# Minibinder mutations against a Bacillaceae gamma-glutamylcyclotransferase family protein

The binder covers a patch of strands and loops on its target, a gamma-glutamylcyclotransferase family protein from Bacillaceae. Aromatic side chains and a leucine lie there among lysines and acidic residues. All structures and binding outcomes here are computed predictions, and none comes from an experiment.

Target sequence: MTTYYVFCYGTLRKNQANHHVLSGAICISEYCWVKGTLFDTKRGYPVLHKIDKLDAVYGELYQVDKAGLHLLDELEGYTSCEANDNLYERMIQTVFTKQGELDAFVYIEGKNQSMCEMYIKSGDWNTYCSQEQ

Starting binder sequence: QTAAELAFDINELLRVYGEELSEKEFEEIYRILENVYKKTTSSKRKEQVRFLMAKAKELLEEAKKRRKANQ

Predicted complex (target, then binder):
């Protein structure tokens, strides 16, 4: 059976609203990061943007099967690499964990979207959410 | 402590304490990262370490600007 690694930096994380979508997944790392810049969309969820800036985005790494990946694509509004209206694009990125590095899927800002409302300096959605309480 | 563990720990240190560390501490972190870079054979690990070295240098320059602004 084919499995996939997925890096989750937002509402899919433990104790976040959509974590239940990962109920069948295996947690590979509870704390890891990718190169990128994190923004608040001001719509209740974050977005990862790839810009020329020395930033890191922190999250969690999961292993899912094909059905699990399909559920994530539906949640993230991703249809295919050819679609022009994807909410998020699904891309391969290097993920850095304490045990080493590996490539995983990550959902980044859709190519025709403009969602980057407010910069999150920490690069960590969980830290950011706790500070707004 | 492995090179991967050390690089990961330094990343966390820079994230949490990047605005609080001294110029001397940033210089020491940069030297540690240089040694990891020299010893690391993985291209992905070298990329991570290069990224962290650039970040430490950026934070060092920001610390220098804050010191000069307070003089």
């Amino acid at each position: 059976m084919t499995t996939y690694y997925v890096f989750c930096y937002g509402t899919l994380r433990k104790n976040q609203a959509n974590h239940h979508v990962l109920s069948g997944a295996i947690c590979i790392s509870e704390y890891c990061w990718v190169k990128g810049t994190l923004f608040d969309t001001k719509r209740g969820y974050p977005v990862l943007h790839k810009i020329d800036k020395l930033d890191a985005v922190y999250g969690e790494l999961y292993q899912v099967d094909k059905a699990g990946l399909h559920l994530l694509d539906e949640l993230e509004g991703y249809t295919s690499c050819e679609a022009n209206d994807n909410l998020y694009e699904r891309m391969i990125q290097t993920v850095f964990t304490k045990q080493g590095e590996l490539d995983a899927f990550v959902y980044i800002e859709g190519k025709n979207q403009s969602m980057c409302e407010m910069y999150i300096k920490s690069g960590d959605w969980n830290t950011y959410c706790s500070q707004e309480q | 402590q492995t090179a991967a563990e050390l690089a990961f720990d330094i990343n966390e240190l820079l994230r949490v304490y990047g605005e609080e560390l001294s110029e001397k501490e940033f210089e020491e972190i940069y030297r540690i990262l240089e040694n990891v870079y020299k010893k690391t054979t993985s291209s992905k690990r070298k990329e991570q370490v290069r990224f962290l070295m650039a970040k430490a240098k950026e934070l060092l320059e920001e610390a220098k600007k804050r010191r000069k602004a307070n003089q």

The 71-residue binder meets this patch mainly with helices 1 and 3. Each mutant is made from, and compared with, the best design so far, called the parent. Mutations are always in the binder.

## Glutamine 48 to glutamate

Glutamine 48 to glutamate is flagged as a possible loss of predicted affinity. Both side chains pack from helix 3 against the target's Trp33 and Phe96, and binder Arg45 gains a contact with target Gly100. With the packing preserved, the likely cost is placing a negative charge against aromatic rings, where a neutral amide sheds water more easily.

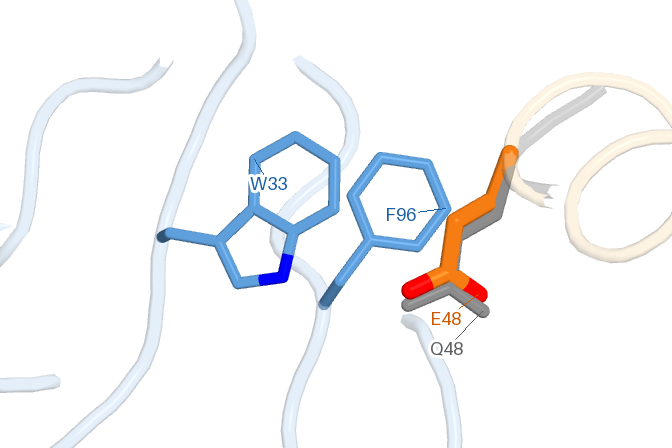
Glutamine 48 to glutamate beside target Trp33 and Phe96, with the old side chain gray, the new one orange and target residues blue. These views use one predicted model apiece and draw its polar contacts as dashes; the discussion ignores those that don't recur across predictions.

## Asparagine 11 to phenylalanine

For asparagine 11 to phenylalanine, the predicted outcome is a gain of affinity. Asn11, in helix 1, packs on target Trp33 and hydrogen bonds to target Tyr58, whereas Phe11 packs against Tyr58. Binder Glu12 and Arg15 lose their hydrogen bonds to target Tyr31, while Arg15 gains a salt bridge to target Asp124. A nonpolar ring plausibly suits this aromatic surface better than a small amide. This mutant becomes the parent.

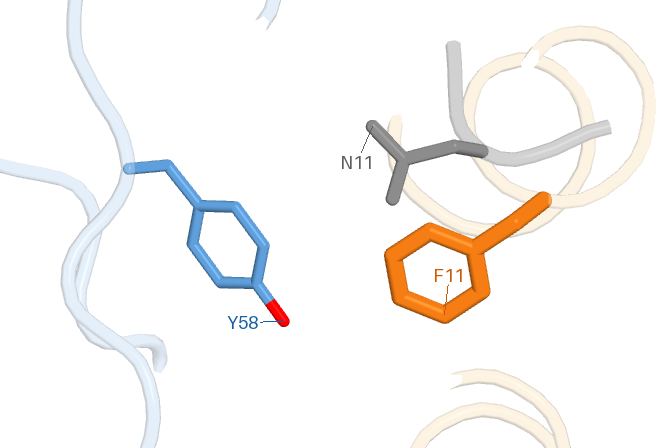
Asparagine 11 to phenylalanine near target Tyr58, with the old binder laid onto the new pose.

## Glutamate 5 to aspartate, phenylalanine 8 to isoleucine, glutamate 12 to isoleucine

Predicted binding places this triple mutant far below the parent. In the parent's helix 1, Glu5 lies against target Lys98, Phe8 against target Trp33, Thr97 and Lys98, and Glu12 against target Tyr31. The mutant has no reliable docked position. Losing the broad ring at position 8 may matter, but the three effects cannot be separated.

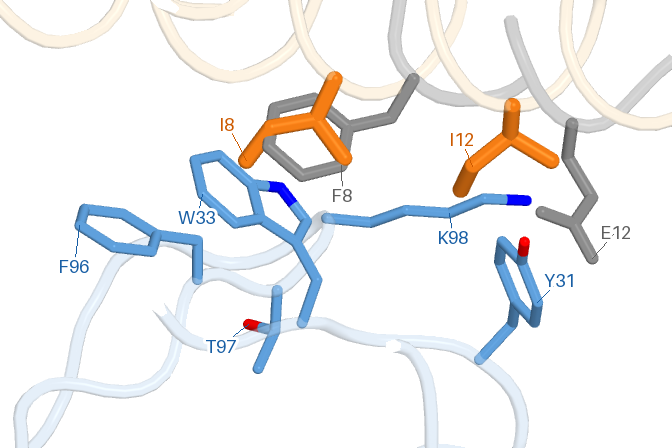
Phenylalanine 8 to isoleucine and glutamate 12 to isoleucine, with target Tyr31, Trp33, Phe96, Thr97 and Lys98.

## Aspartate 9 to glycine

As a variant of the parent, aspartate 9 to glycine is predicted to be a weaker binder. Asp9 forms a salt bridge with target Lys98, while glycine makes no lasting contact. The binder shifts, and its Glu5 and Arg45 also lose contacts with Lys98. The missing charge may be responsible, as may glycine's tendency to loosen a helix.

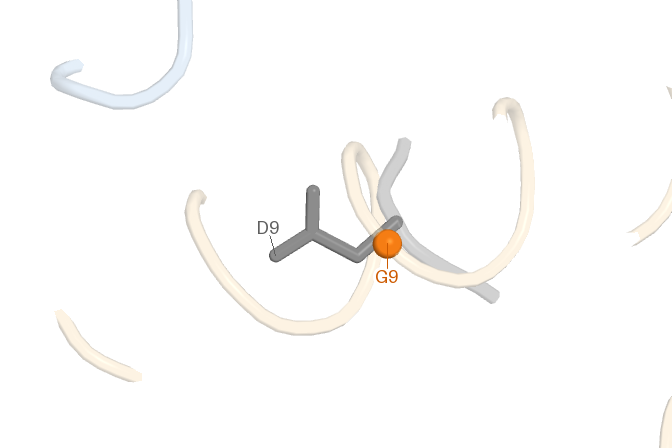
Aspartate 9 to glycine, with the old binder laid onto the new pose and no target residue close enough to draw.

## Glutamate 5 to asparagine, phenylalanine 11 to tyrosine, glutamate 62 to tyrosine

This mutant probably binds far less strongly, according to the prediction. The parent's Glu5 touches target Lys98, Phe11 touches target Tyr58, and Glu62 in helix 3 forms a salt bridge with target Lys121. The mutant cannot be placed on the target with confidence. It removes two acids near lysines and adds a hydroxyl to a packing ring, any of which could contribute.

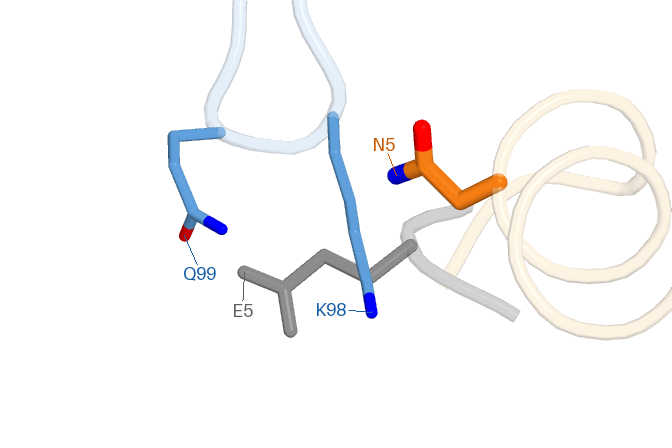
Glutamate 5 to asparagine near target Lys98 and Gln99.

## Glutamate 12 to lysine

With glutamate 12 changed to lysine, the binder is expected to bind less strongly. Either side chain packs on target Tyr31. Elsewhere, binder Phe8 and Phe11 gain packing, but Arg45 loses its hydrogen bonds to the backbone of target Thr97 and Lys98. Reversing the charge may unsettle this region, although the contact at position 12 does not itself explain the result.

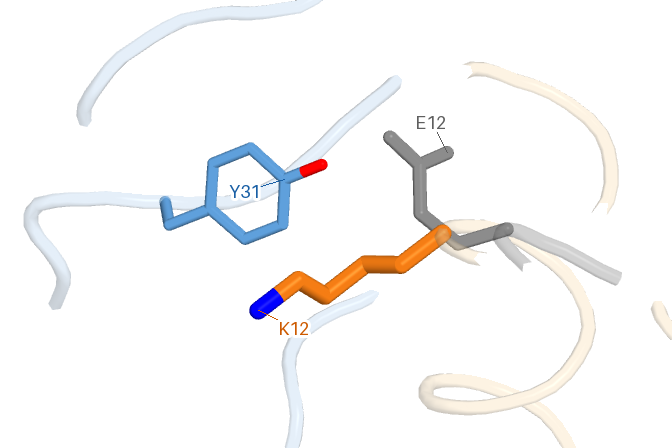
Glutamate 12 to lysine beside target Tyr31, with the old binder laid onto the new pose.

## Glutamate 5 to aspartate, glutamate 12 to valine, arginine 45 to tyrosine

These mutations together are flagged for a large predicted loss of affinity. They replace the residues that pack on target Lys98 and Tyr31, along with the helix 3 arginine that hydrogen bonds to the backbone of target Thr97 and Lys98. No dependable complex emerges. Shorter side chains on one helix and the loss of arginine's hydrogen bond donors on the other may add up.

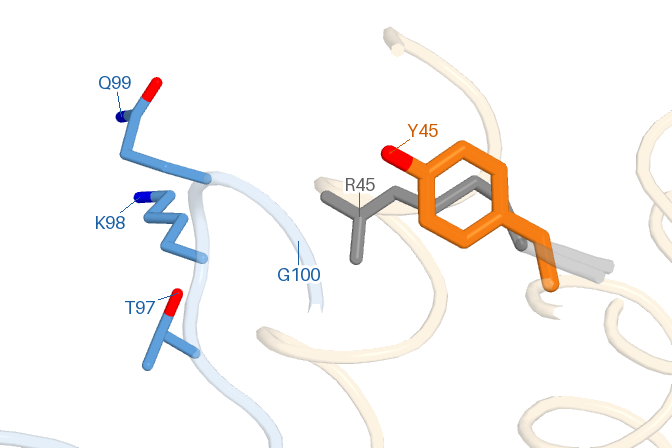
Arginine 45 to tyrosine near target Thr97, Lys98, Gln99 and Gly100.

## Phenylalanine 8 to alanine

The predicted outcome for phenylalanine 8 to alanine is a large loss of affinity. Phe8 rests against target Trp33, Thr97 and Lys98, and trimming it to a methyl group leaves the model without a trustworthy binding position. Since nothing else is mutated, this points to the ring as an anchor, probably through the nonpolar surface it buries.

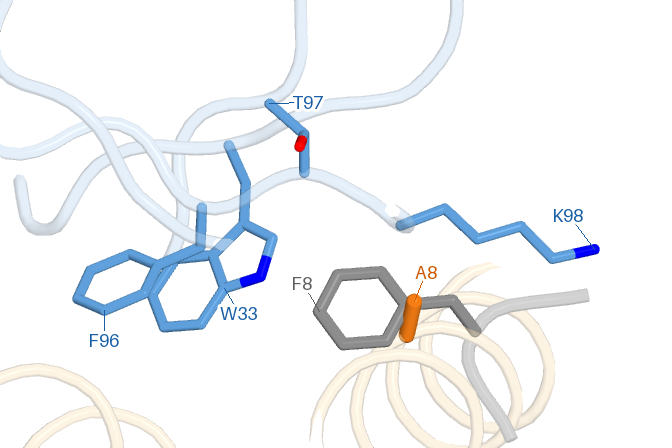
Phenylalanine 8 to alanine, with target Trp33, Phe96, Thr97 and Lys98.

## Arginine 15 to asparagine, asparagine 35 to lysine, glutamate 58 to phenylalanine

Computed binding puts this mutant above the parent. Arg15 packs on target Tyr58 and pairs with target Asp124, whereas Asn15 hydrogen bonds to Tyr58. Binder position 35, in helix 2, has no stable contact before or after. In helix 3, the parent's Glu58 also has none, but Phe58 packs on target Leu54.

The binder shifts, bringing its Phe8 onto target Cys32 and Phe96 and its Phe11 onto target Trp33. Better nonpolar packing may explain the gain, though no single mutation can be credited. All three are carried forward in the new parent.

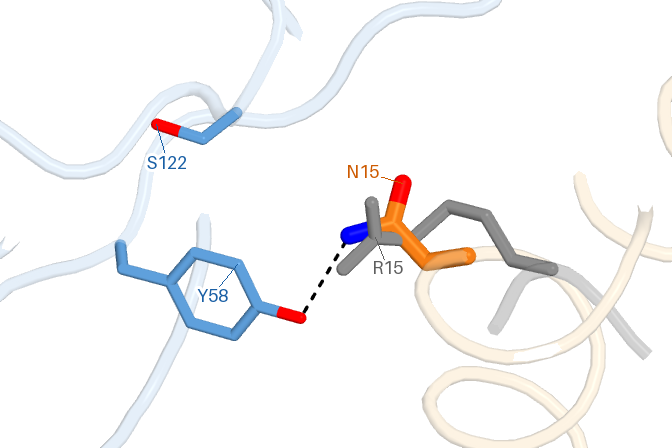
Arginine 15 to asparagine near target Tyr58 and Ser122, with the old binder laid onto the new pose.

## Phenylalanine 11 to asparagine

Relative to this parent, phenylalanine 11 to asparagine is a weaker binder in the prediction. Phe11 now packs on target Trp33, Ala56 and Tyr58. Asparagine keeps Trp33 and hydrogen bonds to Tyr58, but no longer reaches Ala56. The reversion supports the inference that filling this space is worth more than the hydrogen bond.

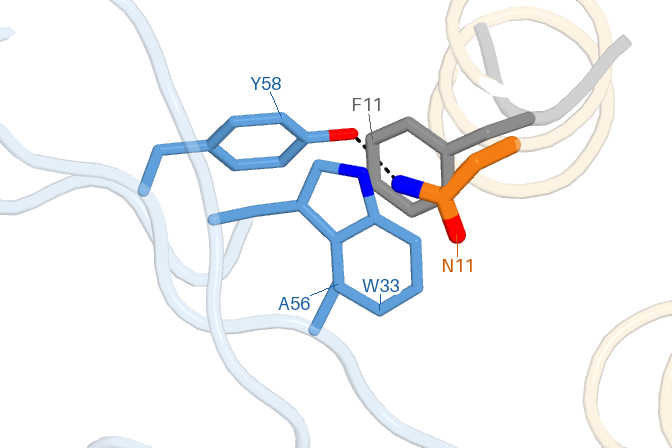
Phenylalanine 11 to asparagine among target Trp33, Ala56 and Tyr58.

## Alanine 7 to leucine

The alanine 7 to leucine mutant probably binds more strongly, as modelled. Neither residue at this helix 1 position holds a contact with the target, and the only addition is packing of binder Lys44 on target Asp103. The contacts do not explain the gain well, though leucine might steady the binder's own helices. This mutant becomes the parent.

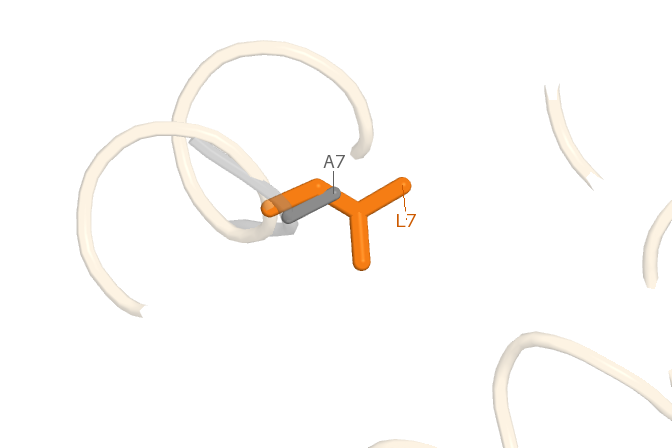
Alanine 7 to leucine, with no target residue close enough to draw.

## Phenylalanine 11 to histidine

If phenylalanine 11 is mutated to histidine, predicted binding weakens. Histidine still packs on target Trp33 and Tyr58 and adds a hydrogen bond to Tyr58, while binder Asp9 regains its salt bridge with target Lys98. Like asparagine, however, it misses target Ala56. A smaller, more polar ring seems to fill the site less well.

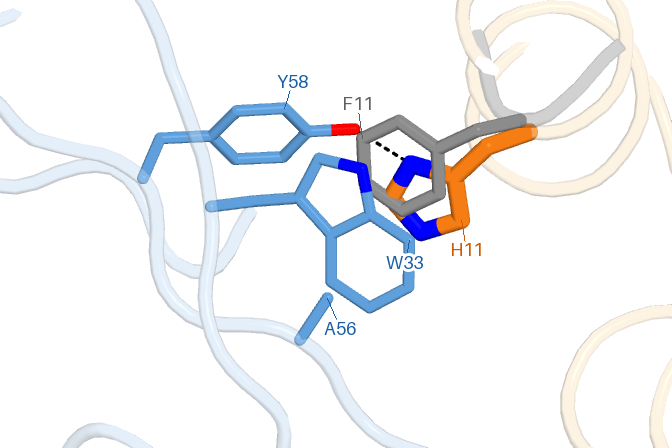
Phenylalanine 11 to histidine among target Trp33, Ala56 and Tyr58.

## Phenylalanine 8 to tryptophan, phenylalanine 11 to threonine, lysine 55 to arginine

The prediction flags this combination as a large loss of affinity. The parent's Phe8 sits among target Tyr31, Cys32, Trp33, Phe96, Thr97 and Lys98, with Phe11 nearby on Trp33, Ala56 and Tyr58. Binder Lys55 hydrogen bonds to the backbone of target Leu54. The mutant finds no convincing placement. Tryptophan may crowd one site while threonine underfills the other, but neither is tested alone.

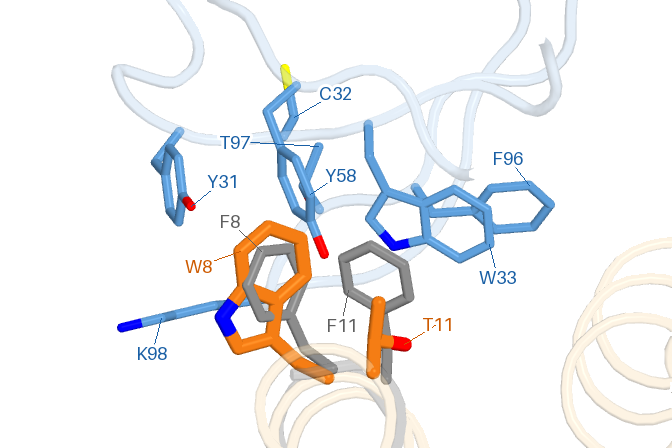
Phenylalanine 8 to tryptophan and phenylalanine 11 to threonine, with target residues including Tyr31, Trp33, Tyr58 and Phe96.

## Glutamate 5 to arginine, asparagine 15 to arginine, leucine 52 to phenylalanine

For this trio, the predicted outcome is much lower affinity. Arg5 still packs on target Lys98 but brings two positive charges together. Arg15 trades asparagine's hydrogen bond to target Tyr58 for packing there and a hydrogen bond to target Tyr31. Phe52, in helix 3, packs on target Trp33, which leucine only grazes. Binder Lys44 loses packing on target Thr94, Leu102 and Asp103. Repulsion and this lost packing may outweigh the new contacts.

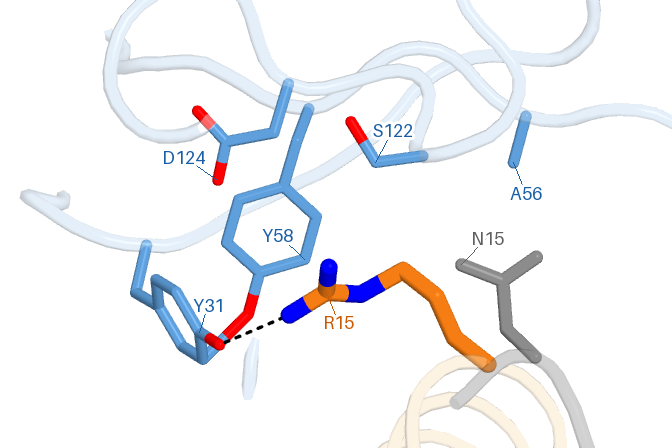
Asparagine 15 to arginine, with target Tyr31, Ala56, Tyr58, Ser122 and Asp124.

## Glutamate 5 to lysine, phenylalanine 11 to tyrosine, phenylalanine 51 to tyrosine

The computed comparison places this mutant far below the parent. Lys5 keeps the packing on target Lys98 and adds a hydrogen bond between their backbones. Tyr11 leaves target Tyr58 and hydrogen bonds to the backbone of target Leu54 and Ala56. Tyr51, in helix 3, retains phenylalanine's packing on target Trp33, Lys35, Leu54 and Asp55, and bonds to the Asp55 backbone.

Binder Lys44 and Glu47 both lose contacts. The new hydrogen bonds may not repay the cost of burying hydroxyls, and the charge reversal could also contribute.

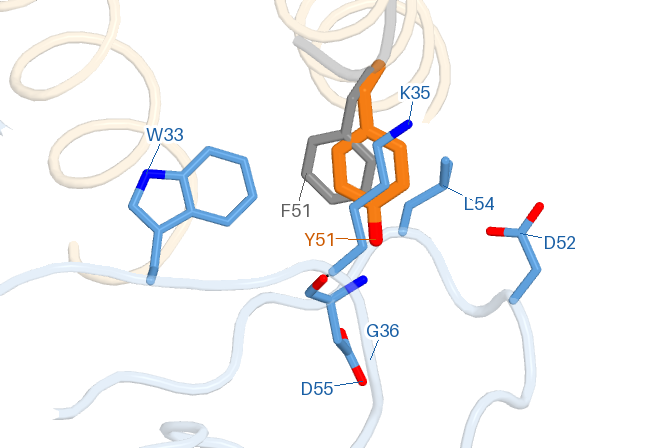
Phenylalanine 51 to tyrosine, with target residues including Trp33, Lys35, Leu54 and Asp55.

## Phenylalanine 11 to tyrosine, glutamate 19 to arginine, lysine 44 to arginine

This variant of the parent is predicted to be a far weaker binder. Tyr11 preserves the packing on target Trp33, Ala56 and Tyr58. At position 19 in helix 1, a salt bridge with target Lys121 gives way to a close pair of positive charges. Arg44 keeps lysine's salt bridge to target Asp103 but loses packing on that residue and target Leu102. The charge reversal is a plausible cause, though it is not isolated.

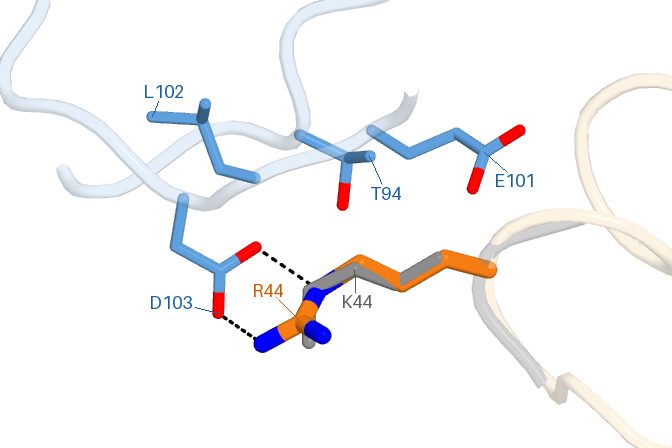
Lysine 44 to arginine near target Thr94, Glu101, Leu102 and Asp103.

## Glutamate 47 to arginine

The glutamate 47 to arginine mutant is expected to bind less strongly. From helix 3, Glu47 forms a salt bridge with target Lys35, packs on it and on target Phe96, and hydrogen bonds to target Thr94. Arginine retains only the bond to Thr94, suggesting that this position needs a charge complementary to the lysine.

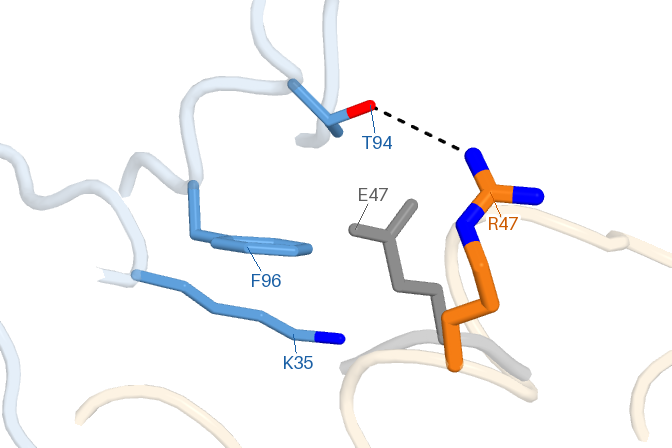
Glutamate 47 to arginine near target Lys35, Thr94 and Phe96.

## Glutamate 12 to alanine

If glutamate 12 is shortened to alanine, predicted binding falls sharply. Glu12 hydrogen bonds to target Tyr31 in this parent, whereas alanine merely brushes target Tyr58. Binder Lys44 and Glu47 also lose contacts. Together with the lysine mutant, this suggests that both the reach and the acidic tip of glutamate matter.

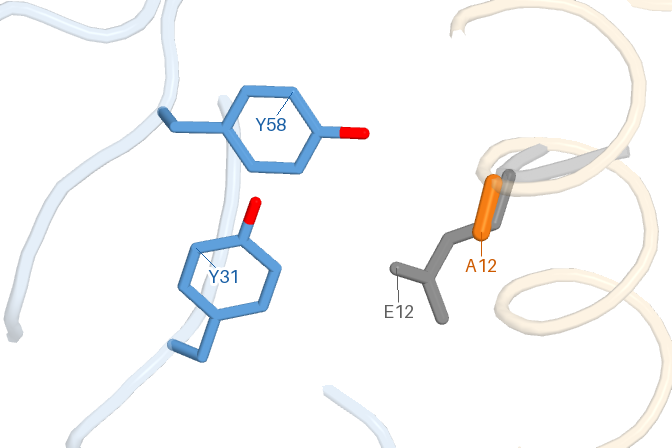
Glutamate 12 to alanine near target Tyr31 and Tyr58.

## The final design and what the target favors

The best design carries alanine 7 to leucine, asparagine 11 to phenylalanine, arginine 15 to asparagine, asparagine 35 to lysine and glutamate 58 to phenylalanine. Its predicted binding is far better than that of the starting design, and its interface is modelled with confidence.

Final binder sequence: QTAAELLFDIFELLNVYGEELSEKEFEEIYRILEKVYKKTTSSKRKEQVRFLMAKAKFLLEEAKKRRKANQ

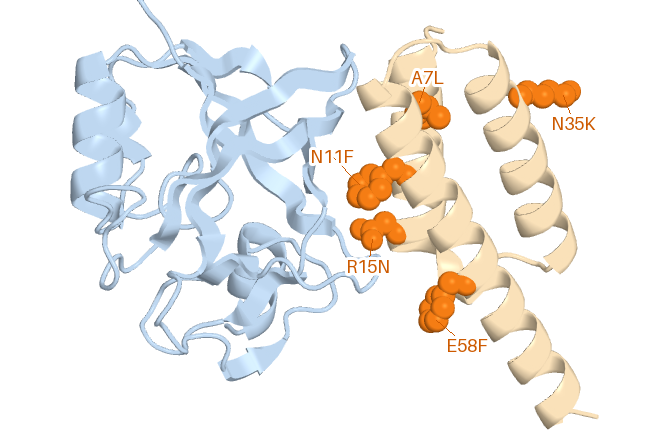
The final complex, with the target pale blue, the binder pale orange and side chains that differ from the start as orange spheres.

The predictions favor phenylalanine at binder positions 8 and 11, covering target Trp33 and its neighbors. Binder Phe51 and Phe58 extend the nonpolar packing to target Leu54, although neither is tested alone. Neutral glutamine is preferred to glutamate at position 48, and leucine to alanine at position 7, away from direct contact.

Around this center, the predictions favor binder Glu12 facing target Tyr31 and binder Glu47 facing target Lys35. Evidence is less direct for binder Glu5 and Glu19 beside target Lys98 and Lys121, Asn15 beside target Tyr58, and Lys44 and Arg45 beside target Asp103 and Glu101. The changes to avoid are removing the ring at position 8, putting a smaller polar residue at 11, shortening 12 to alanine, placing glycine at 9, and setting positive charges against the target's lysines.